# Designing a minibinder for the polycystin-1 PKD domain

Our target is a PKD domain of human polycystin-1, a protein whose mutation causes polycystic kidney disease. The site is a face of β-strands with an adjoining loop, where two tryptophans and a leucine lie among charged side chains.

Here is the target: VTSIKVNGSLGLELQQPYLFSAVGRGRPASYLWDLGDGGWLEGPEVTHAYNSTGDFTVRVAGWNEVSRSEAWLNVTVKRRVRGL

And here is our starting binder, 94 residues long: SRLIRLRGYPSKKEIEDRLKKLKPGDRLLIDASKDAKDYSGLYGRLPKKSKKEQKKIMKKIEKIAKKYNADVFAMIDKKRDRQAILFRKKKKSQ

Predicted complex (target, then binder):
């Protein structure tokens, strides 16, 4: 795992689900995600919606029998703005 | 495969009982909040322990995982006093 990809911008909308993907070379057998808001998930890709606004640090660790690595991504969650 | 989730600070026995029941590929995720009523489980509050103590505890946890044919990883967030531990039951080698 060398980085995190999110299916959108780093400015996220409150209560909307986003897909986070662990990116990197190799084939980790296991993944653990810290979404920064108290959420913990597992797997190479996870879907998460934030229920609070603010800045969050997303962390992922991937490991197998021979290696372990981690990556981080900062995201900002804001309320959806509806135009007039 | 299945994900089984526990919250809090389980005892060694509780963890072992769950690991015995996992099928190959199943995962056991144990996460903990800082507002727990009881911290006396197998490993307690890892964020409040020194790195030396954390290493000792992780060695014990890794031995337990190996006994039940599982691997294990922990994430520790000292700033927010949060932790999670994920066990994965290994698939049989053949």
């Amino acid at each position: 795992v060398t980085s995190i990809k999110v299916n959108g911008s780093l400015g996220l909308e409150l209560q909307q689900p986003y897909l986070f993907s662990a990116v990197g070379r190799g084939r980790p057998a296991s993944y653990l995600w810290d979404l920064g808001d108290g959420g913990w998930l597992e797997g190479p890709e996870v879907t998460h919606a934030y229920n609070s606004t603010g800045d969050f640090t997303v962390r992922v660790a991937g490991w197998n029998e021979v290696s372990r690595s981690e990556a981080w991504l900062n995201v900002t969650v804001k309320r959806r703005v509806r135009g007039l | 495969s299945r994900l089984i989730r526990l919250r809090g600070y389980p005892s060694k026995k509780e963890i072992e009982d769950r690991l015995k029941k996992l099928k190959p590929g199943d995962r056991l995720l144990i996460d903990a909040s800082k507002d727990a009523k009881d911290y006396s489980g197998l490993y307690g509050r890892l964020p409040k322990k020194s790195k030396k103590e954390q290493k000792k505890i992780m060695k014990k946890i890794e031995k337990i995982a190996k006994k039940y044919n599982a691997d294990v990883f922990a994430m520790i967030d000292k700033k927010r006093d949060r932790q999670a531990i994920l066990f994965r039951k290994k698939k049989k080698s053949q």

At the outset, the binder's Phe73, Met75, Ala84 and Leu86 cover the target's Leu32, Trp40 and Trp63. Around them, binder Arg27, Glu62 and Arg82 form salt bridges with target Glu42, Arg68 and Asp34, respectively.

Each candidate carries edits to the best binder so far, the incumbent, and is compared with it. Every structure and every effect on binding here is a computational prediction, not a measurement.

## Around the target's Trp40 and Trp63

We begin with Leu3→Tyr and Arg82→Leu. With these edits, the complex is predicted to hold about as well as before. On the binder's first strand, position 3 trades target Glu42 for Trp40. On the fourth, leucine gives up arginine's salt bridge to target Asp34 and finds no lasting partner. The whole binder also shifts, making the edits hard to separate, and neither is kept.

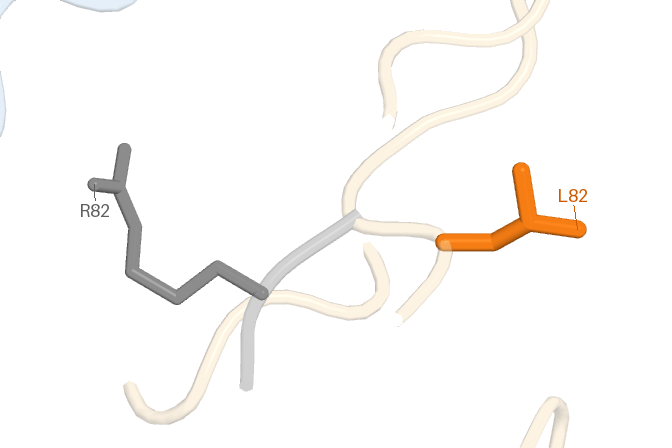
Arg82→Leu, with the old binder laid onto the new pose; in close-ups the old side chain is gray, the new one orange and any target residues blue. Throughout, dashed lines are the polar contacts of just the one model drawn; only those that persist from model to model count as bonds in the text.

Next come Arg80→Lys and Arg82→Ser. For predicted binding, the pair is highly beneficial. Binder Lys80, in a loop, rests against target Gly36, which arginine only grazed. Ser82 forfeits the bridge to target Asp34 but hydrogen-bonds to target Trp40, and binder Asp77 now lies against both. A small polar side chain may let this region settle around the indole ring. Both edits carry forward.

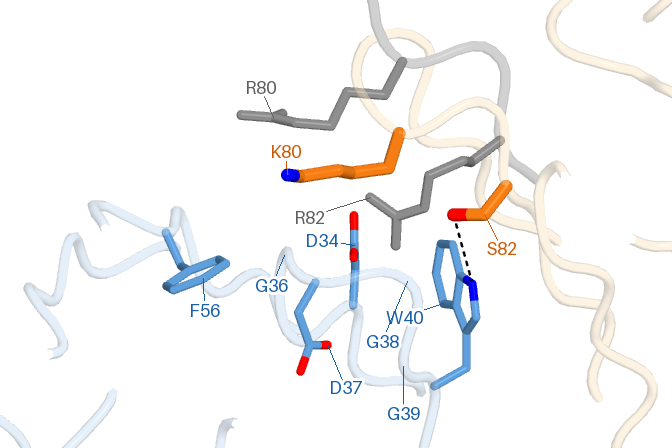
Arg82→Ser and Arg80→Lys, with target Asp34, Trp40 and the loop between them.

Now consider the variant with Phe73→Met and Ser82→Arg, whose modelled binding is far weaker than the incumbent's. Methionine, on the third strand, still reaches target Ala61, Trp63 and Arg68, though without a flat ring. Arg82 recovers the bridge to target Asp34, while binder Arg5 and Arg27 lose hydrogen bonds to the target backbone. Either edit could be responsible, but restoring a salt bridge evidently guarantees nothing.

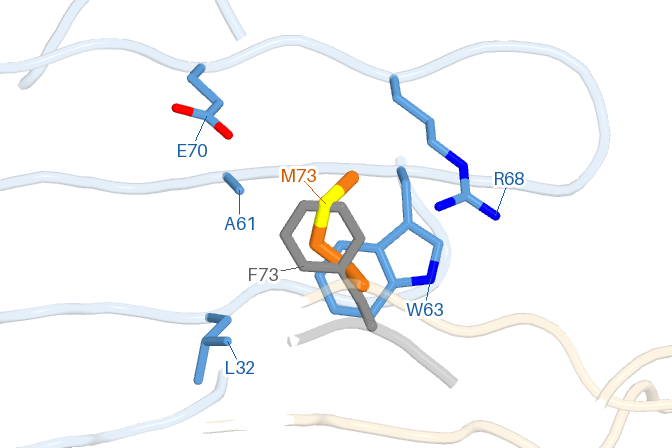
Phe73→Met beside target Leu32, Ala61, Trp63 and Arg68.

## From the target's Glu42 to its Asp34

Owing to Arg27→Tyr and Gln83→Val, the complex is predicted to weaken greatly. In the incumbent, Arg27 reaches from the second strand to target Glu42 and the backbone of target Ala29, while Gln83 only brushes target Trp40. This candidate cannot be placed reliably, so we have no new contacts to read. Losing the positive charge plausibly hurts, but the valine may too.

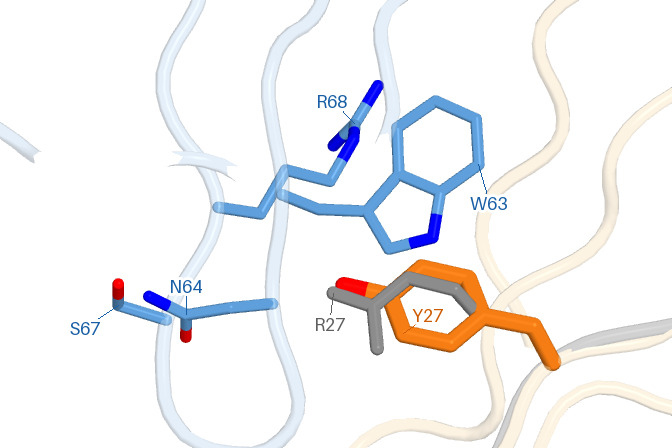
Arg27→Tyr, with the old binder overlaid on the new pose and target Trp63, Asn64, Ser67 and Arg68 drawn.

Take Gln83→Thr alone. For computed binding, it is severely detrimental. Both side chains, on the fourth strand, hardly meet target Trp40, so direct contact explains little. Elsewhere, binder Arg27, Leu29 and Asp77 lose contacts with target Ala29, Leu41 and Asp34, respectively, although other contacts appear. Threonine, like valine, branches next to the backbone, and that shape may disturb how the strand sits.

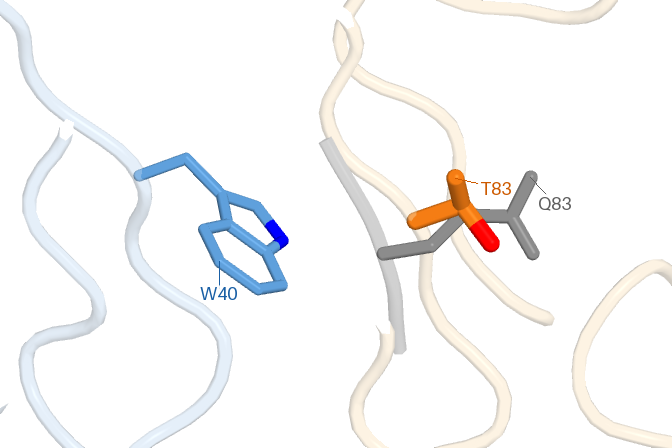
Gln83→Thr next to target Trp40.

The next variant carries Asp77→Asn and Gln83→Ala, and its predicted binding is slightly stronger than the incumbent's. Asp77, on the binder's third strand, holds a negative charge near target Asp34. Asparagine has a similar shape without the charge, and it hydrogen-bonds to that acid. Ala83 remains at the fringe of target Trp40. Relief of repulsion is the likely explanation, though the edits are not tested apart. Both carry forward.

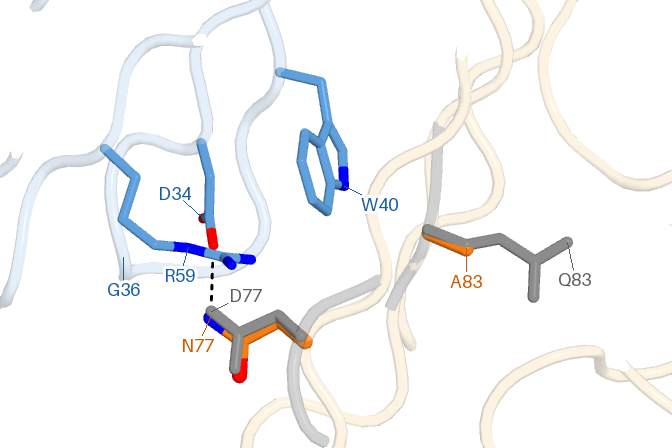
Asp77→Asn and Gln83→Ala among target Asp34, Gly36, Trp40 and Arg59.

## The binder's loops and the patch at target Trp63

With Ala36→Glu and Pro47→Ala, the modelled complex stays much as it was. One edit adds charge and the other frees the backbone, but neither loop position steadily engages the target, before or after. Binder Ser33 gains a hydrogen bond to the backbone of target Gly38, without evident benefit. The incumbent stays.

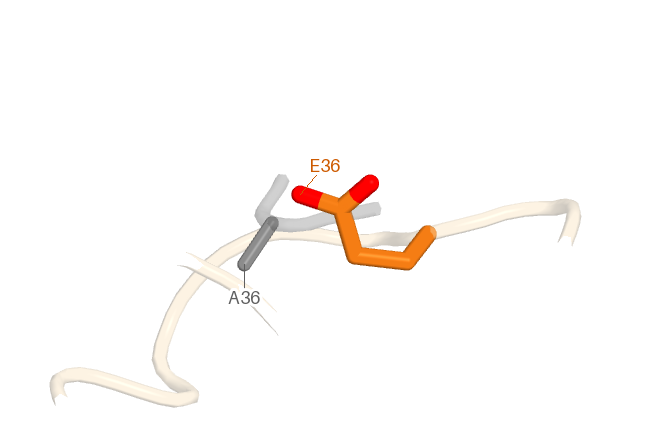
Ala36→Glu, with the old binder superimposed on the new pose.

What about Phe73→Ile, Leu86→Phe and Arg88→Ile? For predicted binding, the trio is neutral. Ile73 keeps target Trp63 and Arg68 but loses Ala61. On the fourth strand, Phe86 covers target Leu32, Glu42 and Trp63 as leucine does, while Ile88 exchanges a hydrogen bond to target Ser30 for packing against Ser30 and Trp63. Added hydrophobic surface may offset the losses. We keep the incumbent.

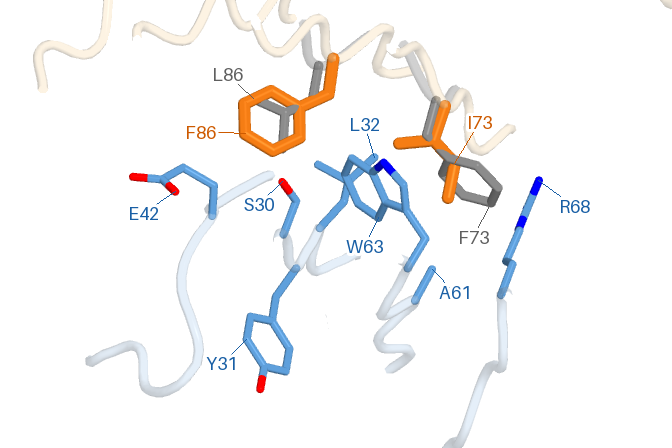
Leu86→Phe and Phe73→Ile, with target Leu32, Glu42, Ala61, Trp63 and Arg68.

Here we assess the variant with Ser11→Thr, Pro47→Ala and Lys90→Leu, and its computed binding is slightly stronger. All three sit in loops, with no stable target contact in either form. Binder Arg27 regains its hydrogen bond to target Ala29 while losing some packing against target Glu42. The contacts do not clearly explain the gain, but all three edits carry forward.

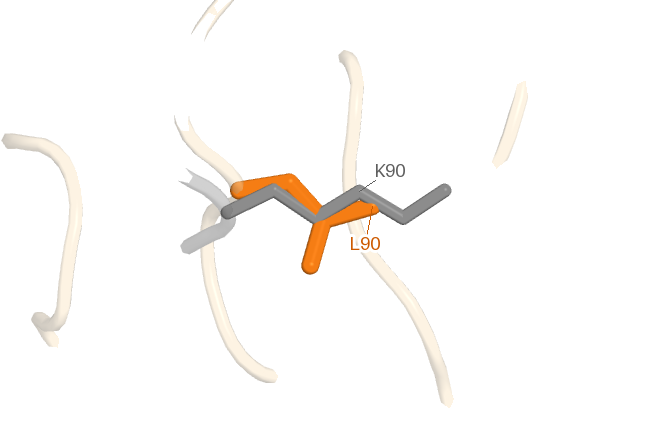
A close view of Lys90→Leu.

With Ala36→Glu alone, the complex is expected to hold as before. Neither alanine nor glutamate finds a steady partner from this loop, so the added charge seems to matter little. The edit is set aside.

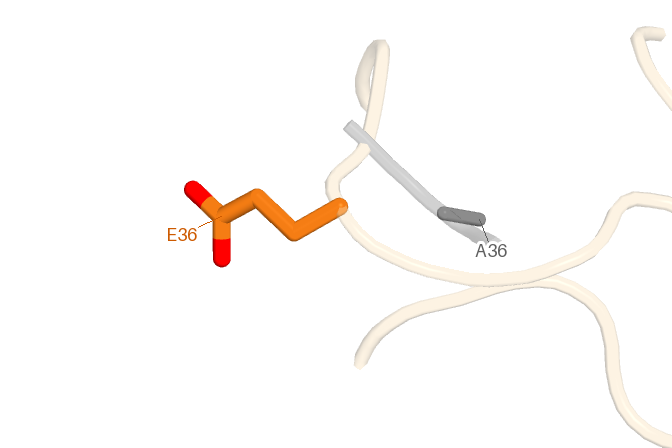
Ala36→Glu, with the earlier binder laid over the new pose.

## The strands facing target Glu42

Now we try Leu3→His and Arg27→Phe. For modelled binding, these edits are detrimental. His3 keeps leucine's contact with target Glu42 and adds a hydrogen bond. Phe27 leans on target Ser30 but can supply neither the salt bridge to Glu42 nor the hydrogen bond to Ala29. Both candidates with an aromatic residue at 27 suffer, which suggests that arginine's polar contacts matter, although each has a second edit.

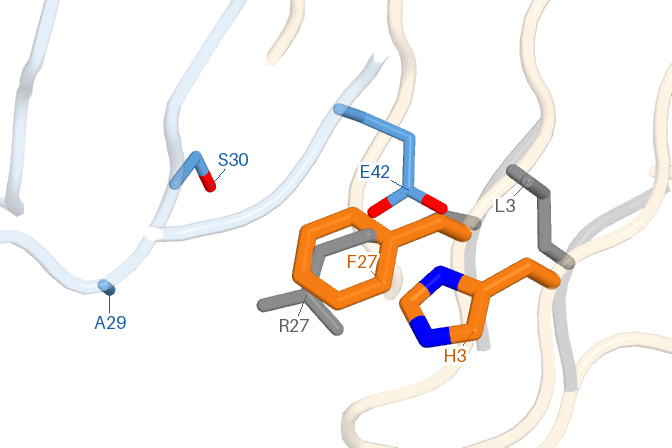
Arg27→Phe and Leu3→His, with target Ala29, Ser30 and Glu42.

The variant before us now has Leu3→Phe, Tyr9→Phe and Ala83→Glu, and its predicted binding is weaker than the incumbent's. Position 3 still lies against target Glu42, loop position 9 has no steady partner, and position 83 still skims target Trp40. Binder Arg27, however, loses its hydrogen bond to target Ala29. Perhaps the ring at 3 nudges that arginine, or the glutamate is unwelcome near the target's acids.

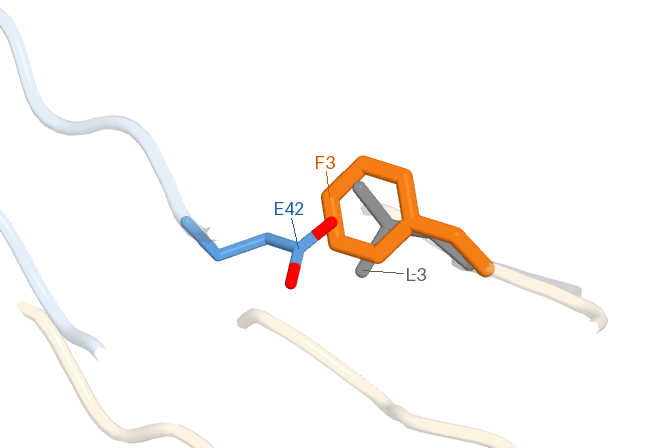
Leu3→Phe alongside target Glu42.

## The binder's loops and the target's Gly36–Gly38 loop

Owing to Tyr43→Glu, the complex is predicted to strengthen slightly. This loop position makes no persistent target contact as either a ring or an acid, and the only contact change is that binder Ser82 loses packing against target Trp40. The gain belongs to this edit, yet the contacts leave it unexplained. Glu43 carries forward.

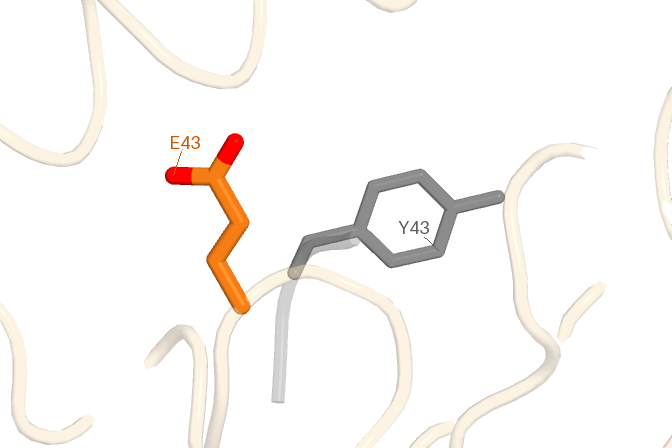
Tyr43→Glu, with the old binder overlaid on the new pose.

For binding to the target, Lys80→Leu is predicted to be neutral. Leucine rests against target Gly36 and Asp37 just as lysine does. We might expect a positive charge to matter beside an aspartate, but the hydrocarbon part of the side chain appears sufficient. Lys80 stays.

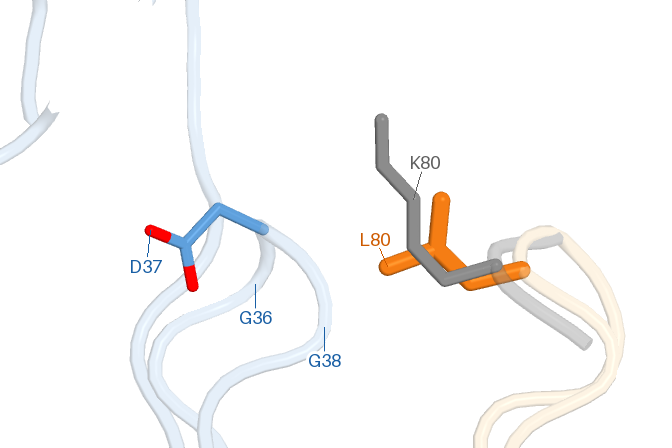
Lys80→Leu beside target Gly36, Asp37 and Gly38.

We turn to the variant with Lys80→Arg and Ala83→His, whose computed binding is on par with the incumbent's. Arg80 leaves target Gly36 and hydrogen-bonds to the backbone of target Asp37, while His83 scarcely reaches target Trp40. Neither edit is kept. Arginine's apparently harmless return hints that the earlier large gain owes more to binder Ser82 than to Lys80, though the background differs.

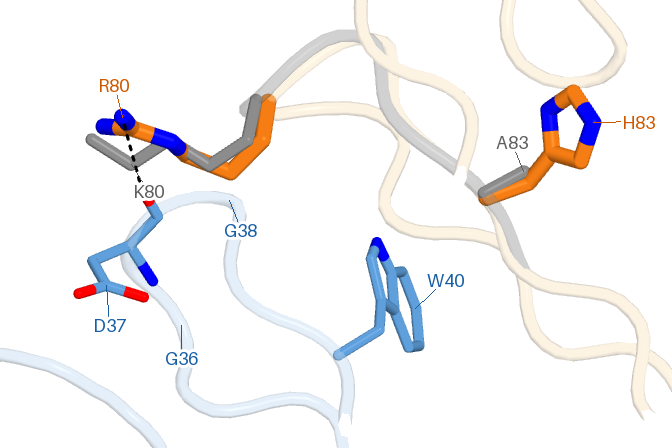
Lys80→Arg and Ala83→His, with target Gly36, Asp37, Gly38 and Trp40.

## The hydrophobic center

Owing to Phe73→Leu and Met75→Val, the modelled complex weakens. Leu73 retains target Trp63 and Arg68 but loses Ala61, and Val75 meets the same target residues as methionine: Leu32, Trp40 and Arg59. Binder Lys80 also lets go of target Gly36 and Asp37. Shrinking both third-strand side chains may leave the center underfilled, whereas the tolerated Ile73 comes with a larger residue at binder position 86. The incumbent stands.

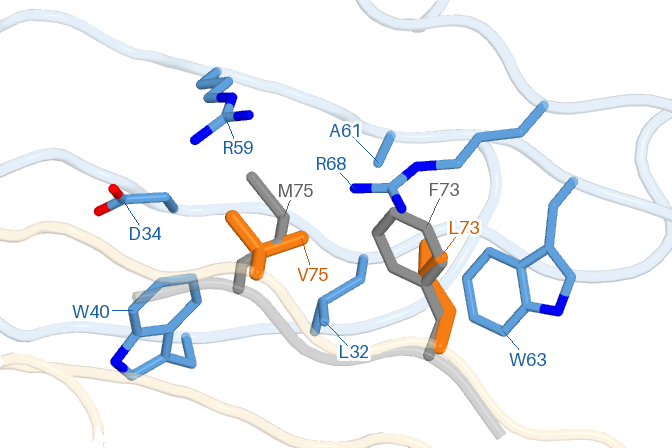
Met75→Val and Phe73→Leu, with target Leu32, Trp40, Arg59, Ala61, Trp63 and Arg68.

## The interface as a whole

The best design combines Ser11→Thr, Tyr43→Glu, Pro47→Ala, Asp77→Asn, Arg80→Lys, Arg82→Ser, Gln83→Ala and Lys90→Leu. It is predicted to bind far better than the starting binder, and its interface is modelled with confidence.

Here is its sequence: SRLIRLRGYPTKKEIEDRLKKLKPGDRLLIDASKDAKDYSGLEGRLAKKSKKEQKKIMKKIEKIAKKYNADVFAMINKKKDSAAILFRKLKKSQ

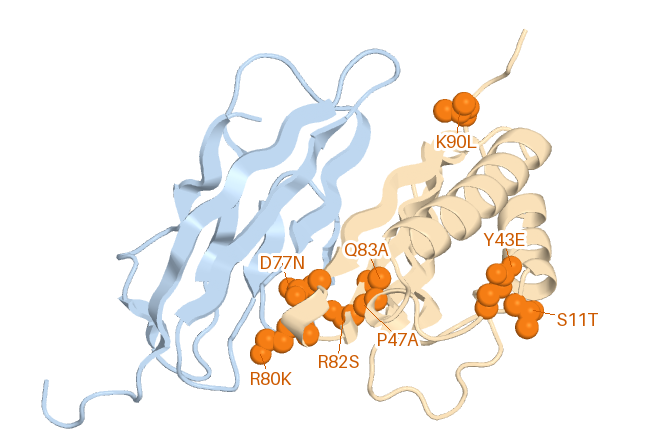
The whole final complex, with the target pale blue, the binder pale orange and side chains that differ from the start as orange spheres.

So what does this target want? The predictions favor a well-filled hydrophobic center, with binder Phe73, Met75, Ala84 and Leu86 covering target Leu32, Trp40 and Trp63. Around it, binder Arg5, the Ile76 backbone and Arg88 hydrogen-bond to target Trp40, Arg59 and Ser30, respectively.

At the rim, judging from combined edits, they favor arginine at binder position 27 for target Glu42 and Ala29, a neutral hydrogen-bond donor at 77 for target Asp34, and a small polar residue at 82 for target Trp40. Binder position 80 accepts lysine, leucine or arginine, and 83 accommodates alanine or histidine.

The predictions argue against a binder with an aromatic ring at 27, an acid at 77, or smaller side chains at 73 and 75 together. They also disfavor threonine at 83, and possibly valine or glutamate, even though that position hardly meets the target.